Researcher: The target is an anti-anti-sigma regulatory factor from Acidobacteriota, possibly one domain of it, and the binder is a nanobody.

Target sequence: MERLPSGGRQEPPGMTEAAVVYAGNYLNRLSGERIERECRLRLEAGCRTLIVNFRDTELVNSIGISILLGIIDIAQQYNASVTFAEVNAQTAALFEMLGLTRYVSLVQGESATNGPRPIWPMDC

Starting nanobody: DVQLQASGGGSVQAGGSLRLSCVASQNLSNLPLVGWYRQVPGSQRERVALIGDEITLYAGSVEGRFTISRDNAKNSIYLQMNNLKPEDSAVYYCRASDSNAYWGQGTQVTVSS

Predicted starting complex, target first:
């Protein structure tokens, strides 16, 4: 059920809103499931632009990476876009080798200390 | 518009095997993320398996028993189900996506003890 409650005014199409979800230090089964749950809640609330931010992510494992595929899957069910942001060079190379960049926009972080974060006009 | 037709369901005793097939009406190579979900009456659909280019994801309850595969030349998605258990009984739906999500009509799997 993707419909918002009727009886109120909705934002016009074209407003830019984004949900930023942080992956944390270690991407594994536990953190992957947390991230997926948070993404799902934001999508259910109407958000259609997701940013998973890897700024603090130092380690990844295969189960955590597989859950990222699940996040992409649910976002597509809601016709939402997903960006993996601030991904360090090592993790970005791994995501590219595994084919994840075919499914999402990937914004690589410069040595994990890239400049100021992009400012979104509205948080979902 | 993409149509997905699932088949291969049926009744089998516990420990048996089934192979589900799903045929897409359009070129599956343009639908990079595909998978299988299942639903028992009264519950939400649950993800069973997904496959992209290099990565697969399985529900924990089916890992080691089920294998998802795709054949883009035949526009087909498959789910090989081995060591079936009564709790695997459900309607199985294939899905595929580009920027939109597409669902098959489902095929019933019934596993008896």
């Amino acid at each position: 059920m993707e419909r918002l409650p009727s009886g109120g005014r909705q934002e016009p199409p074209g407003m830019t809103e984004a949900a930023v979800v942080y992956a944390g230090n270690y991407l594994n089964r536990l953190s992957g499931e947390r991230i997926e749950r948070e993404c799902r809640l934001r999508l259910e609330a109407g958000c259609r632009t997701l940013i998973v931010n890897f700024r603090d992510t130092e380690l990844v494992n295969s189960i955590g990476i597989s859950i990222l595929l699940g996040i992409i899957d649910i976002a597509q069910q809601y016709n939402a876009s997903v960006t993996f942001a601030e991904v360090n060079a090592q993790t970005a190379a791994l995501f590219e080798m595994l084919g994840l960049t075919r499914y999402v926009s990937l914004v690589q972080g410069e040595s994990a200390t890239n400049g100021p974060r992009p400012i979104w006009p509205m948080d979902c | 518009d993409v149509q997905l037709q699932a088949s291969g369901g049926g009744s089998v005793q516990a420990g048996g095997s089934l192979r589900l097939s799903c045929v897409a009406s359009q070129n599956l190579s343009n639908l990079p993320l595909v998978g299988w979900y299942r639903q028992v009456p009264g519950s939400q659909r649950e993800r069973v398996a997904l496959i992209g280019d290099e990565i697969t994801l399985y529900a924990g309850s089916v890992e080691g028993r089920f294998t998802i595969s795709r054949d883009n030349a035949k526009n087909s998605i498959y789910l090989q189900m081995n060591n079936l258990k009564p709790e695997d009984s459900a309607v199985y739906y294939c899905r595929a996506s580009d920027s939109n999500a597409y669902w098959g009509q489902g095929t019933q799997v019934t596993v008896s003890s």

How does this design sit?

Modeller: All structures and binding effects here are model predictions, not experimental findings. Numbering runs sequentially along each chain, not by an antibody scheme.

The nanobody lies against a helical surface. In CDR1, Pro32 and Leu33 rest on the target's Tyr103, while in CDR2, Leu50 and Ile55 cover the target's Leu69. In CDR3, Arg95 forms a salt bridge with the target's Asp73, and Ser97 hydrogen-bonds to its Gln76. The framework joins in, with Tyr37 bonding to the target's Asp73 and Gln77, and Arg47 pairing with its Glu36.

Researcher: Does the p.Asp53Arg variant, in CDR2, lose affinity for the target?

Modeller: Yes, predicted affinity falls sharply, with no reliable binding pose. The binder's Asp53 forms a salt bridge with the target's Arg102 and a backbone hydrogen bond to its Tyr103. Arginine would bring like charges together, which probably drives the loss.

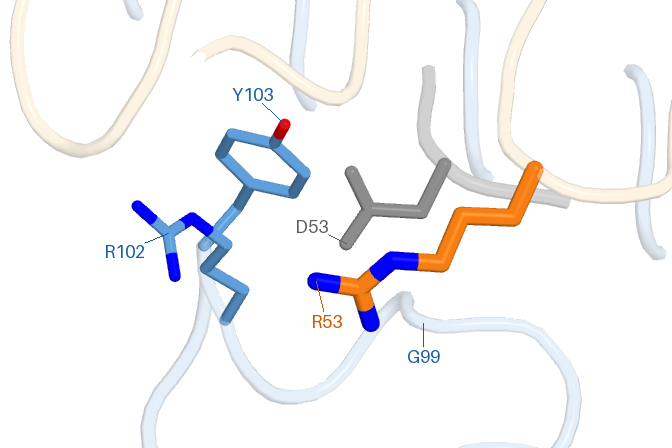
Position 53 in p.Asp53Arg near the target's Gly99, Arg102 and Tyr103, with the old side chain gray, the new one orange and target residues blue. The close-ups each come from a single predicted structure, whose polar contacts are dashed; the discussion ignores those that don't recur across predictions.

Researcher: Would ordering p.Leu57Phe give me a better binder than I have now?

Modeller: No, a much worse one is predicted. Leu57, in CDR2, lies against the target's Ser66, and with phenylalanine the complex has no dependable arrangement. A rigid ring may fit poorly so close to the helix.

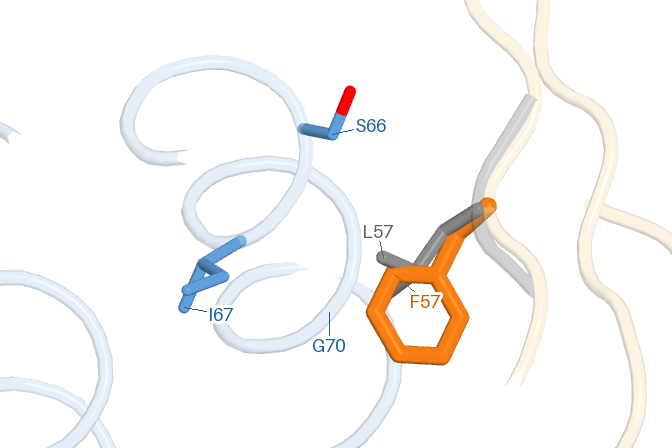
The p.Leu57Phe variant laid onto the earlier pose, with the target's Ser66, Ile67 and Gly70.

Researcher: Does p.Gly52Arg make this a better binder?

Modeller: No, a far worse one in the model, with no convincing pose. Gly52, in CDR2, only grazes the target's Leu69 and Tyr103. A charged group is probably unwelcome on that largely nonpolar patch, especially with the target's Arg102 nearby.

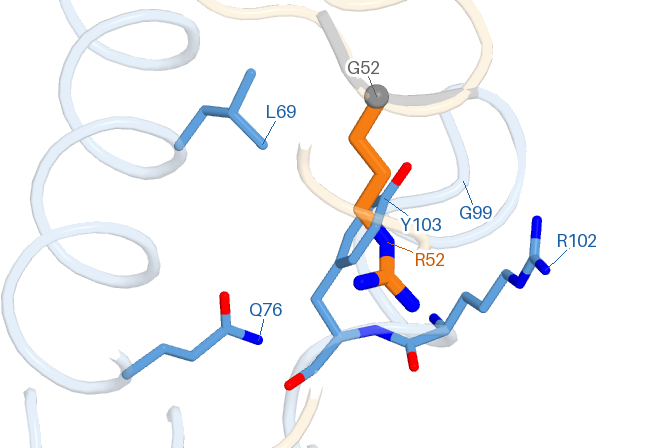
The p.Gly52Arg variant laid onto the earlier pose, with the target's Leu69, Gln76, Gly99, Arg102 and Tyr103.

Researcher: Does p.Ser99Asp, in CDR3, cost affinity?

Modeller: Yes, a large loss is expected, and the placement becomes uncertain. The binder's Ser99 has no consistent contact with the target, so the contacts don't explain this.

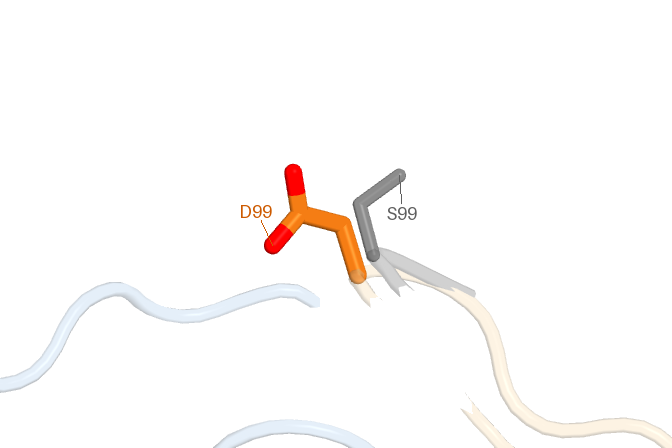
The p.Ser99Asp variant laid onto the earlier pose, with no target residue close enough to draw.

Researcher: Would ordering p.Gly52Leu get me a better binder?

Modeller: Yes, a better binder is predicted, and it becomes the working design. Leucine packs against the target's Leu69, which glycine hardly reaches. Since arginine fares badly here, the site seems to reward nonpolar bulk specifically.

Other contacts shift too. The binder's Arg47 gains a salt bridge to Asp73, its Ile55 reaches Ile65, and its Arg95 hydrogen-bonds to Gln76. Meanwhile, its Leu33 leaves Leu69 and Asp73, and its Asp53 gives up the salt bridge to Arg102.

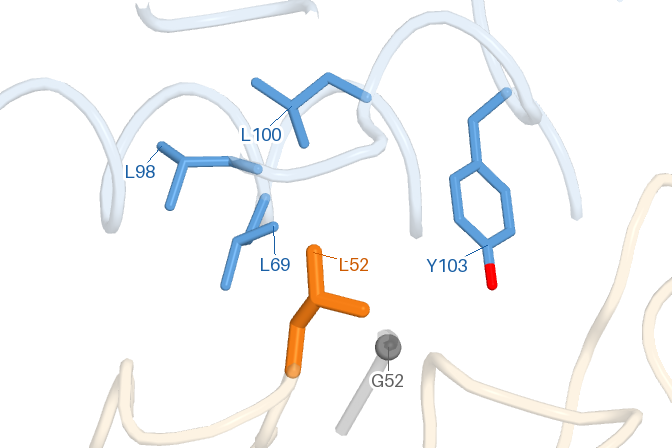
Position 52 in p.Gly52Leu, with the target's Leu69, Leu98, Leu100 and Tyr103.

Researcher: Does p.Thr56Ile improve on that working design?

Modeller: No, it is modelled as much weaker, with no trustworthy pose. Thr56, in CDR2, makes a backbone hydrogen bond to the target's Ser66. Isoleucine could make the same bond in principle, so the cause is unclear. Threonine's hydroxyl may help support the loop.

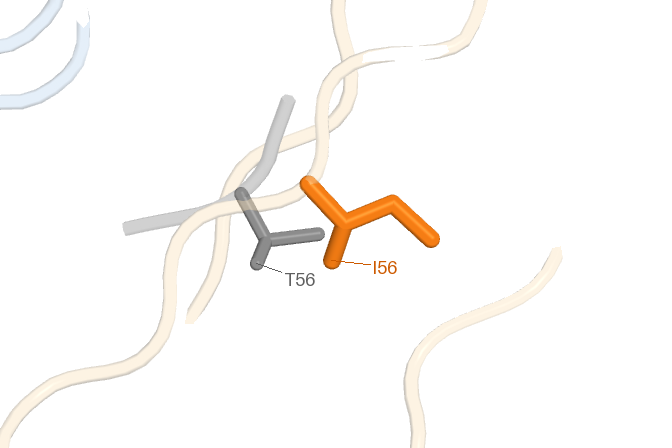
Position 56 in p.Thr56Ile, with no target residue close enough to draw.

Researcher: Does the p.Leu57Tyr variant lose affinity?

Modeller: Yes, the predicted loss is severe. Leucine's packing on the target's Ser66 gives way to an uncertain pose, as it does with phenylalanine. Adding a hydroxyl is no rescue, which suggests the ring itself is the trouble.

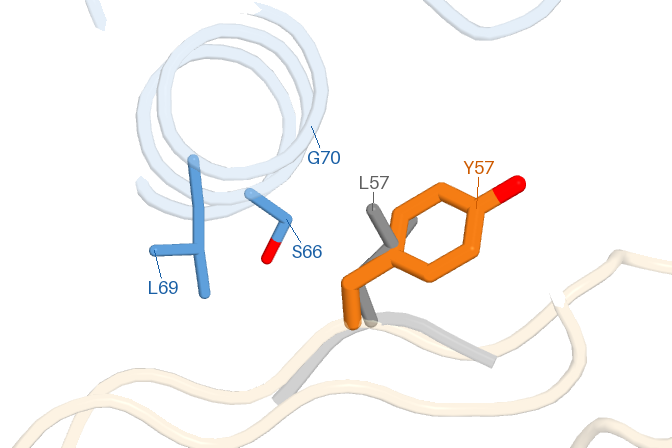
Position 57 in p.Leu57Tyr, with the target's Ser66, Leu69 and Gly70.

Researcher: If I order p.Ile55His, do I get a better binder?

Modeller: Yes, the prediction is for a better one, and this mutation joins Leu52 in the working design. Ile55, in CDR2, packs on the target's Ile65, Ser66 and Leu69. Histidine keeps Ile65 and trades the others for packing and a hydrogen bond with the target's Ser62. A ring that can both pack and hydrogen-bond plausibly suits this mixed surface. The binder's Leu33 also returns to Leu69.

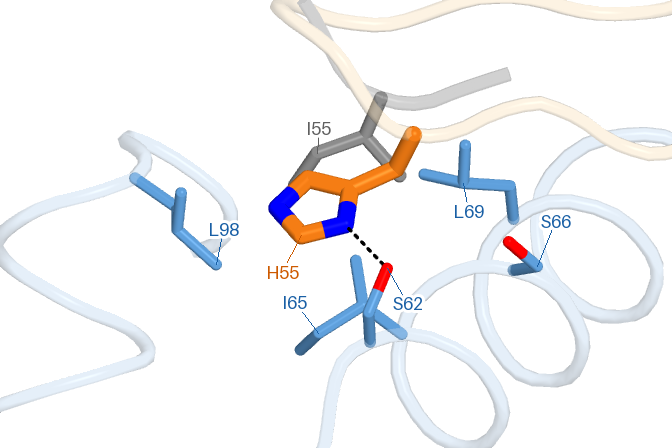
Position 55 in p.Ile55His, with the target's Ser62, Ile65, Ser66, Leu69 and Leu98.

Researcher: Does p.Leu31Asp, in CDR1, make the binder better?

Modeller: No, computed binding is far worse, with no well-defined pose. Leu31 only brushes the target's Arg102 and Tyr103. An acid near that arginine might look attractive, but such light contacts don't explain the loss. Leucine may be helping to shape its own loop.

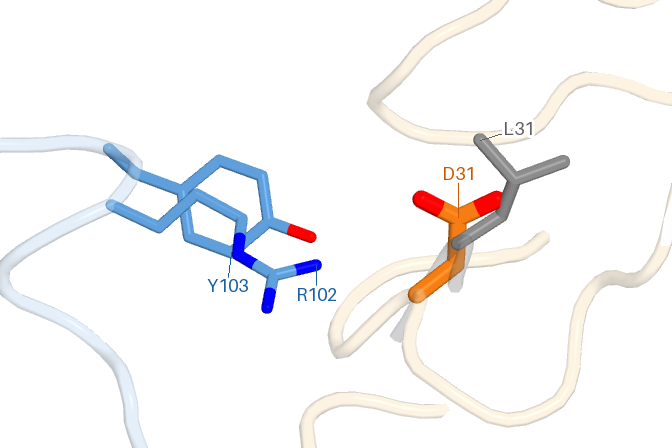
The p.Leu31Asp variant laid onto the earlier pose, with the target's Arg102 and Tyr103.

Researcher: Is affinity lost with p.Thr56Leu?

Modeller: Yes, much of it, according to the model. No dependable pose remains to show the backbone bond to the target's Ser66. Leucine and isoleucine branch differently and fare alike, so threonine's small size or polarity may be what matters.

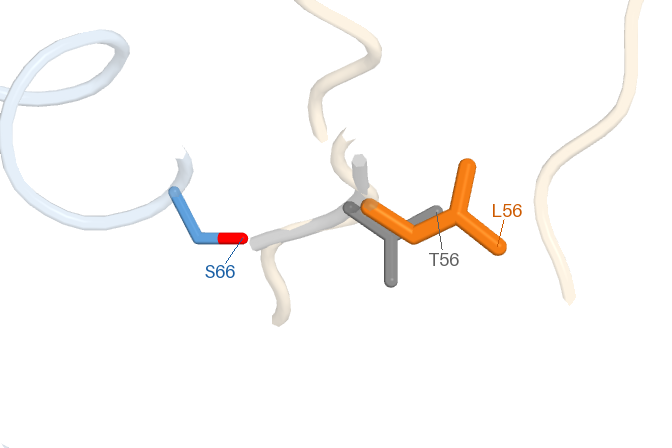
The p.Thr56Leu variant laid onto the earlier pose, with the target's Ser66.

Researcher: Would p.Arg95Glu be a better binder to order?

Modeller: No, it is expected to be far worse and finds no convincing placement. Arg95, in CDR3, pairs with the target's Asp73 and hydrogen-bonds to its Gln76. Glutamate would put one acid beside another, probably turning attraction into repulsion.

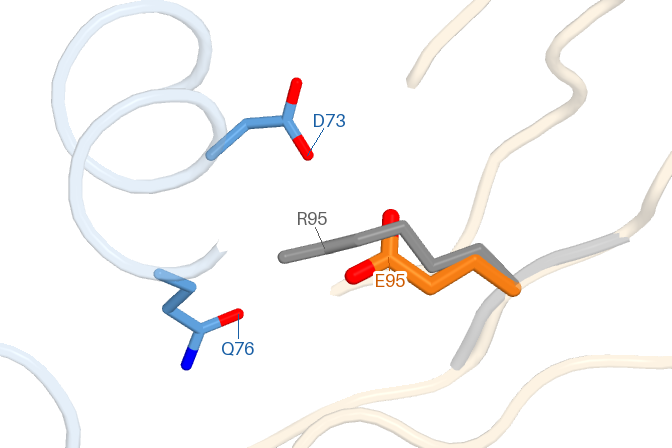
The p.Arg95Glu variant laid onto the earlier pose, with the target's Asp73 and Gln76.

Researcher: Does p.Leu50Pro make for a better binder?

Modeller: No, a much poorer one is predicted, with an unresolved pose. Leu50, in CDR2, packs against the target's Leu69 and Asp73. Proline has less reach and restricts the backbone, so it may spoil both that packing and the local fold.

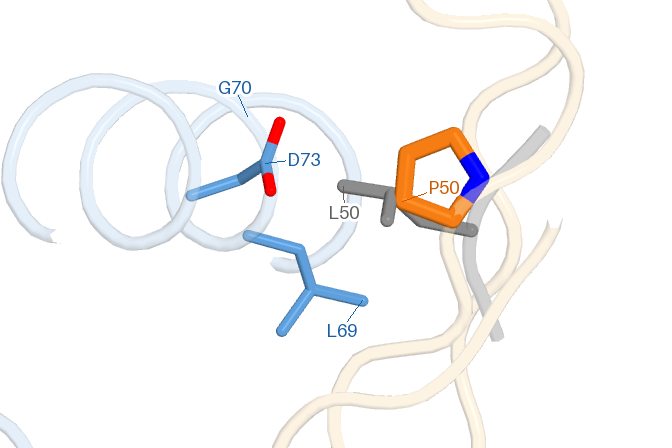
The p.Leu50Pro variant laid onto the earlier pose, with the target's Leu69, Gly70 and Asp73.

Researcher: Does the p.Thr56Pro variant give up affinity?

Modeller: Yes, modelled affinity drops steeply, and the pose is unreliable. Proline could distort the backbone that bonds to the target's Ser66. Like isoleucine and leucine, it also lacks threonine's hydroxyl, which may be the shared cause.

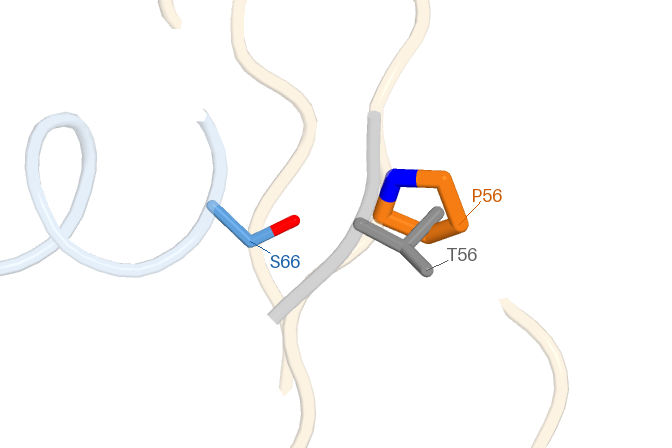
The p.Thr56Pro variant laid onto the earlier pose, with the target's Ser66.

Researcher: Would ordering p.Leu31Gly improve on what I have?

Modeller: No, it is predicted to bind worse, though less drastically than the aspartate variant. Glycine replaces leucine's glancing contacts with a backbone hydrogen bond to the target's Arg102. However, the binder's Pro32 comes off Arg102, its His55 loses the bond to Ser62, and its Asp98 loses a backbone bond to Gln76. Those scattered losses fit the idea that Leu31 helps hold the binding surface in shape.

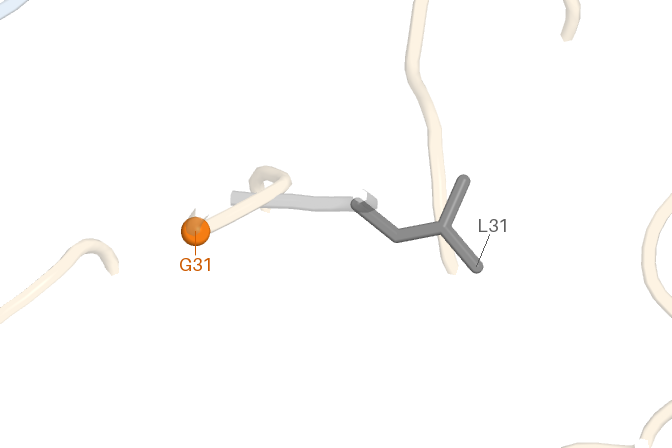
The previous binder laid onto the p.Leu31Gly pose, with no target residue close enough to draw.

Researcher: Does p.Asp98Gly make this a better binder?

Modeller: Yes, it does in the model, and the working design now carries Gly98 with Leu52 and His55. Asp98, in CDR3, makes a backbone hydrogen bond to the target's Gln76 and packs on its Arg102, whereas glycine just skims Arg102 and Tyr103. The binder's Arg95 gains packing on Gln76, while its Tyr37 loses the bond to Gln77. These contacts don't clearly explain the gain, though glycine's flexibility may let the loop settle more comfortably.

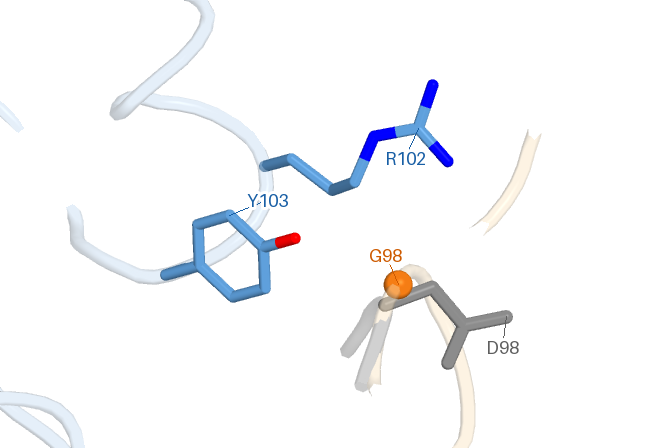
Position 98 in p.Asp98Gly, with the target's Arg102 and Tyr103.

Researcher: Does p.Leu50Tyr lose affinity for the target?

Modeller: Yes, a large loss is computed, with no credible pose. Tyrosine is probably too bulky for the space leucine fills against the target's Leu69 and Asp73. Taken with the proline result, this suggests a close fit to leucine's shape.

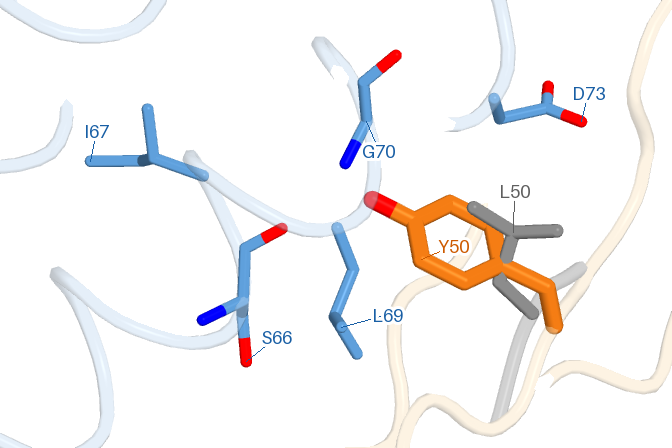
The p.Leu50Tyr variant laid onto the earlier pose, with the target's Ser66, Ile67, Leu69, Gly70 and Asp73.

Researcher: Would ordering p.Asp53Gly give me a better binder?

Modeller: No, a roughly equivalent one is predicted, so Asp53 stays. By now it only grazes the target's Leu98. Glycine makes no lasting contact, and the binder's Leu33 slips off Leu69. The acid seems dispensable in this design, so arginine's earlier penalty may owe more to added charge or bulk than to the missing salt bridge.

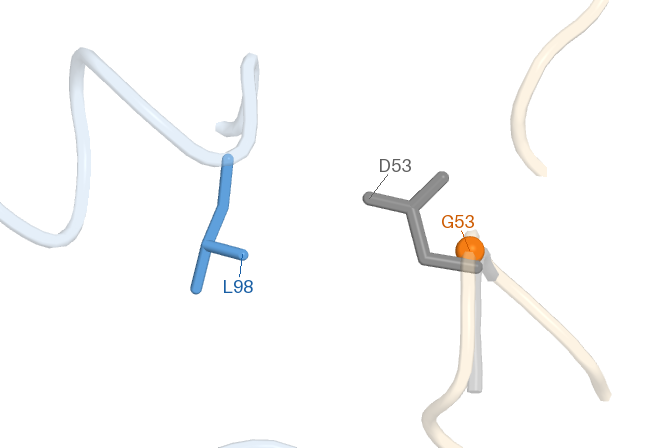
Position 53 in p.Asp53Gly, with the target's Leu98.

Researcher: Which design is best overall?

Modeller: The one combining p.Gly52Leu, p.Ile55His and p.Asp98Gly. It is predicted to bind far better than the starting nanobody, with a confidently modelled interface.

Final sequence: DVQLQASGGGSVQAGGSLRLSCVASQNLSNLPLVGWYRQVPGSQRERVALILDEHTLYAGSVEGRFTISRDNAKNSIYLQMNNLKPEDSAVYYCRASGSNAYWGQGTQVTVSS

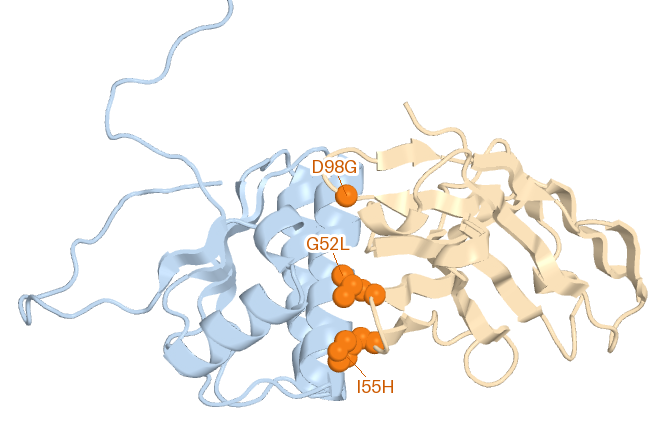
The whole final complex, with the target pale blue, the binder pale orange and the side chains that differ from the start as orange spheres.

Researcher: What does this target want from a binder?

Modeller: The predictions favor nonpolar cover for the target's Leu69, supplied by the binder's Leu33, Leu50 and Leu52, with polar partners around it. The binder's Tyr37 and Arg47 engage Asp73, its Arg95 and Ser97 bond to Gln76, and its CDR1 meets Arg102 and Tyr103. Histidine is favored at binder position 55, where it reaches the target's Ser62 and Ile65, as is threonine at 56, whose backbone bonds to Ser66. Glycine is preferred to aspartate at 98, and leucine is worth keeping at 31 and 57.

On the binder, the predictions argue against arginine at 52 or 53, acids at 31, 95 or 99, glycine at 31, aromatic rings at 50 or 57, proline at 50 or 56, and larger nonpolar side chains at 56.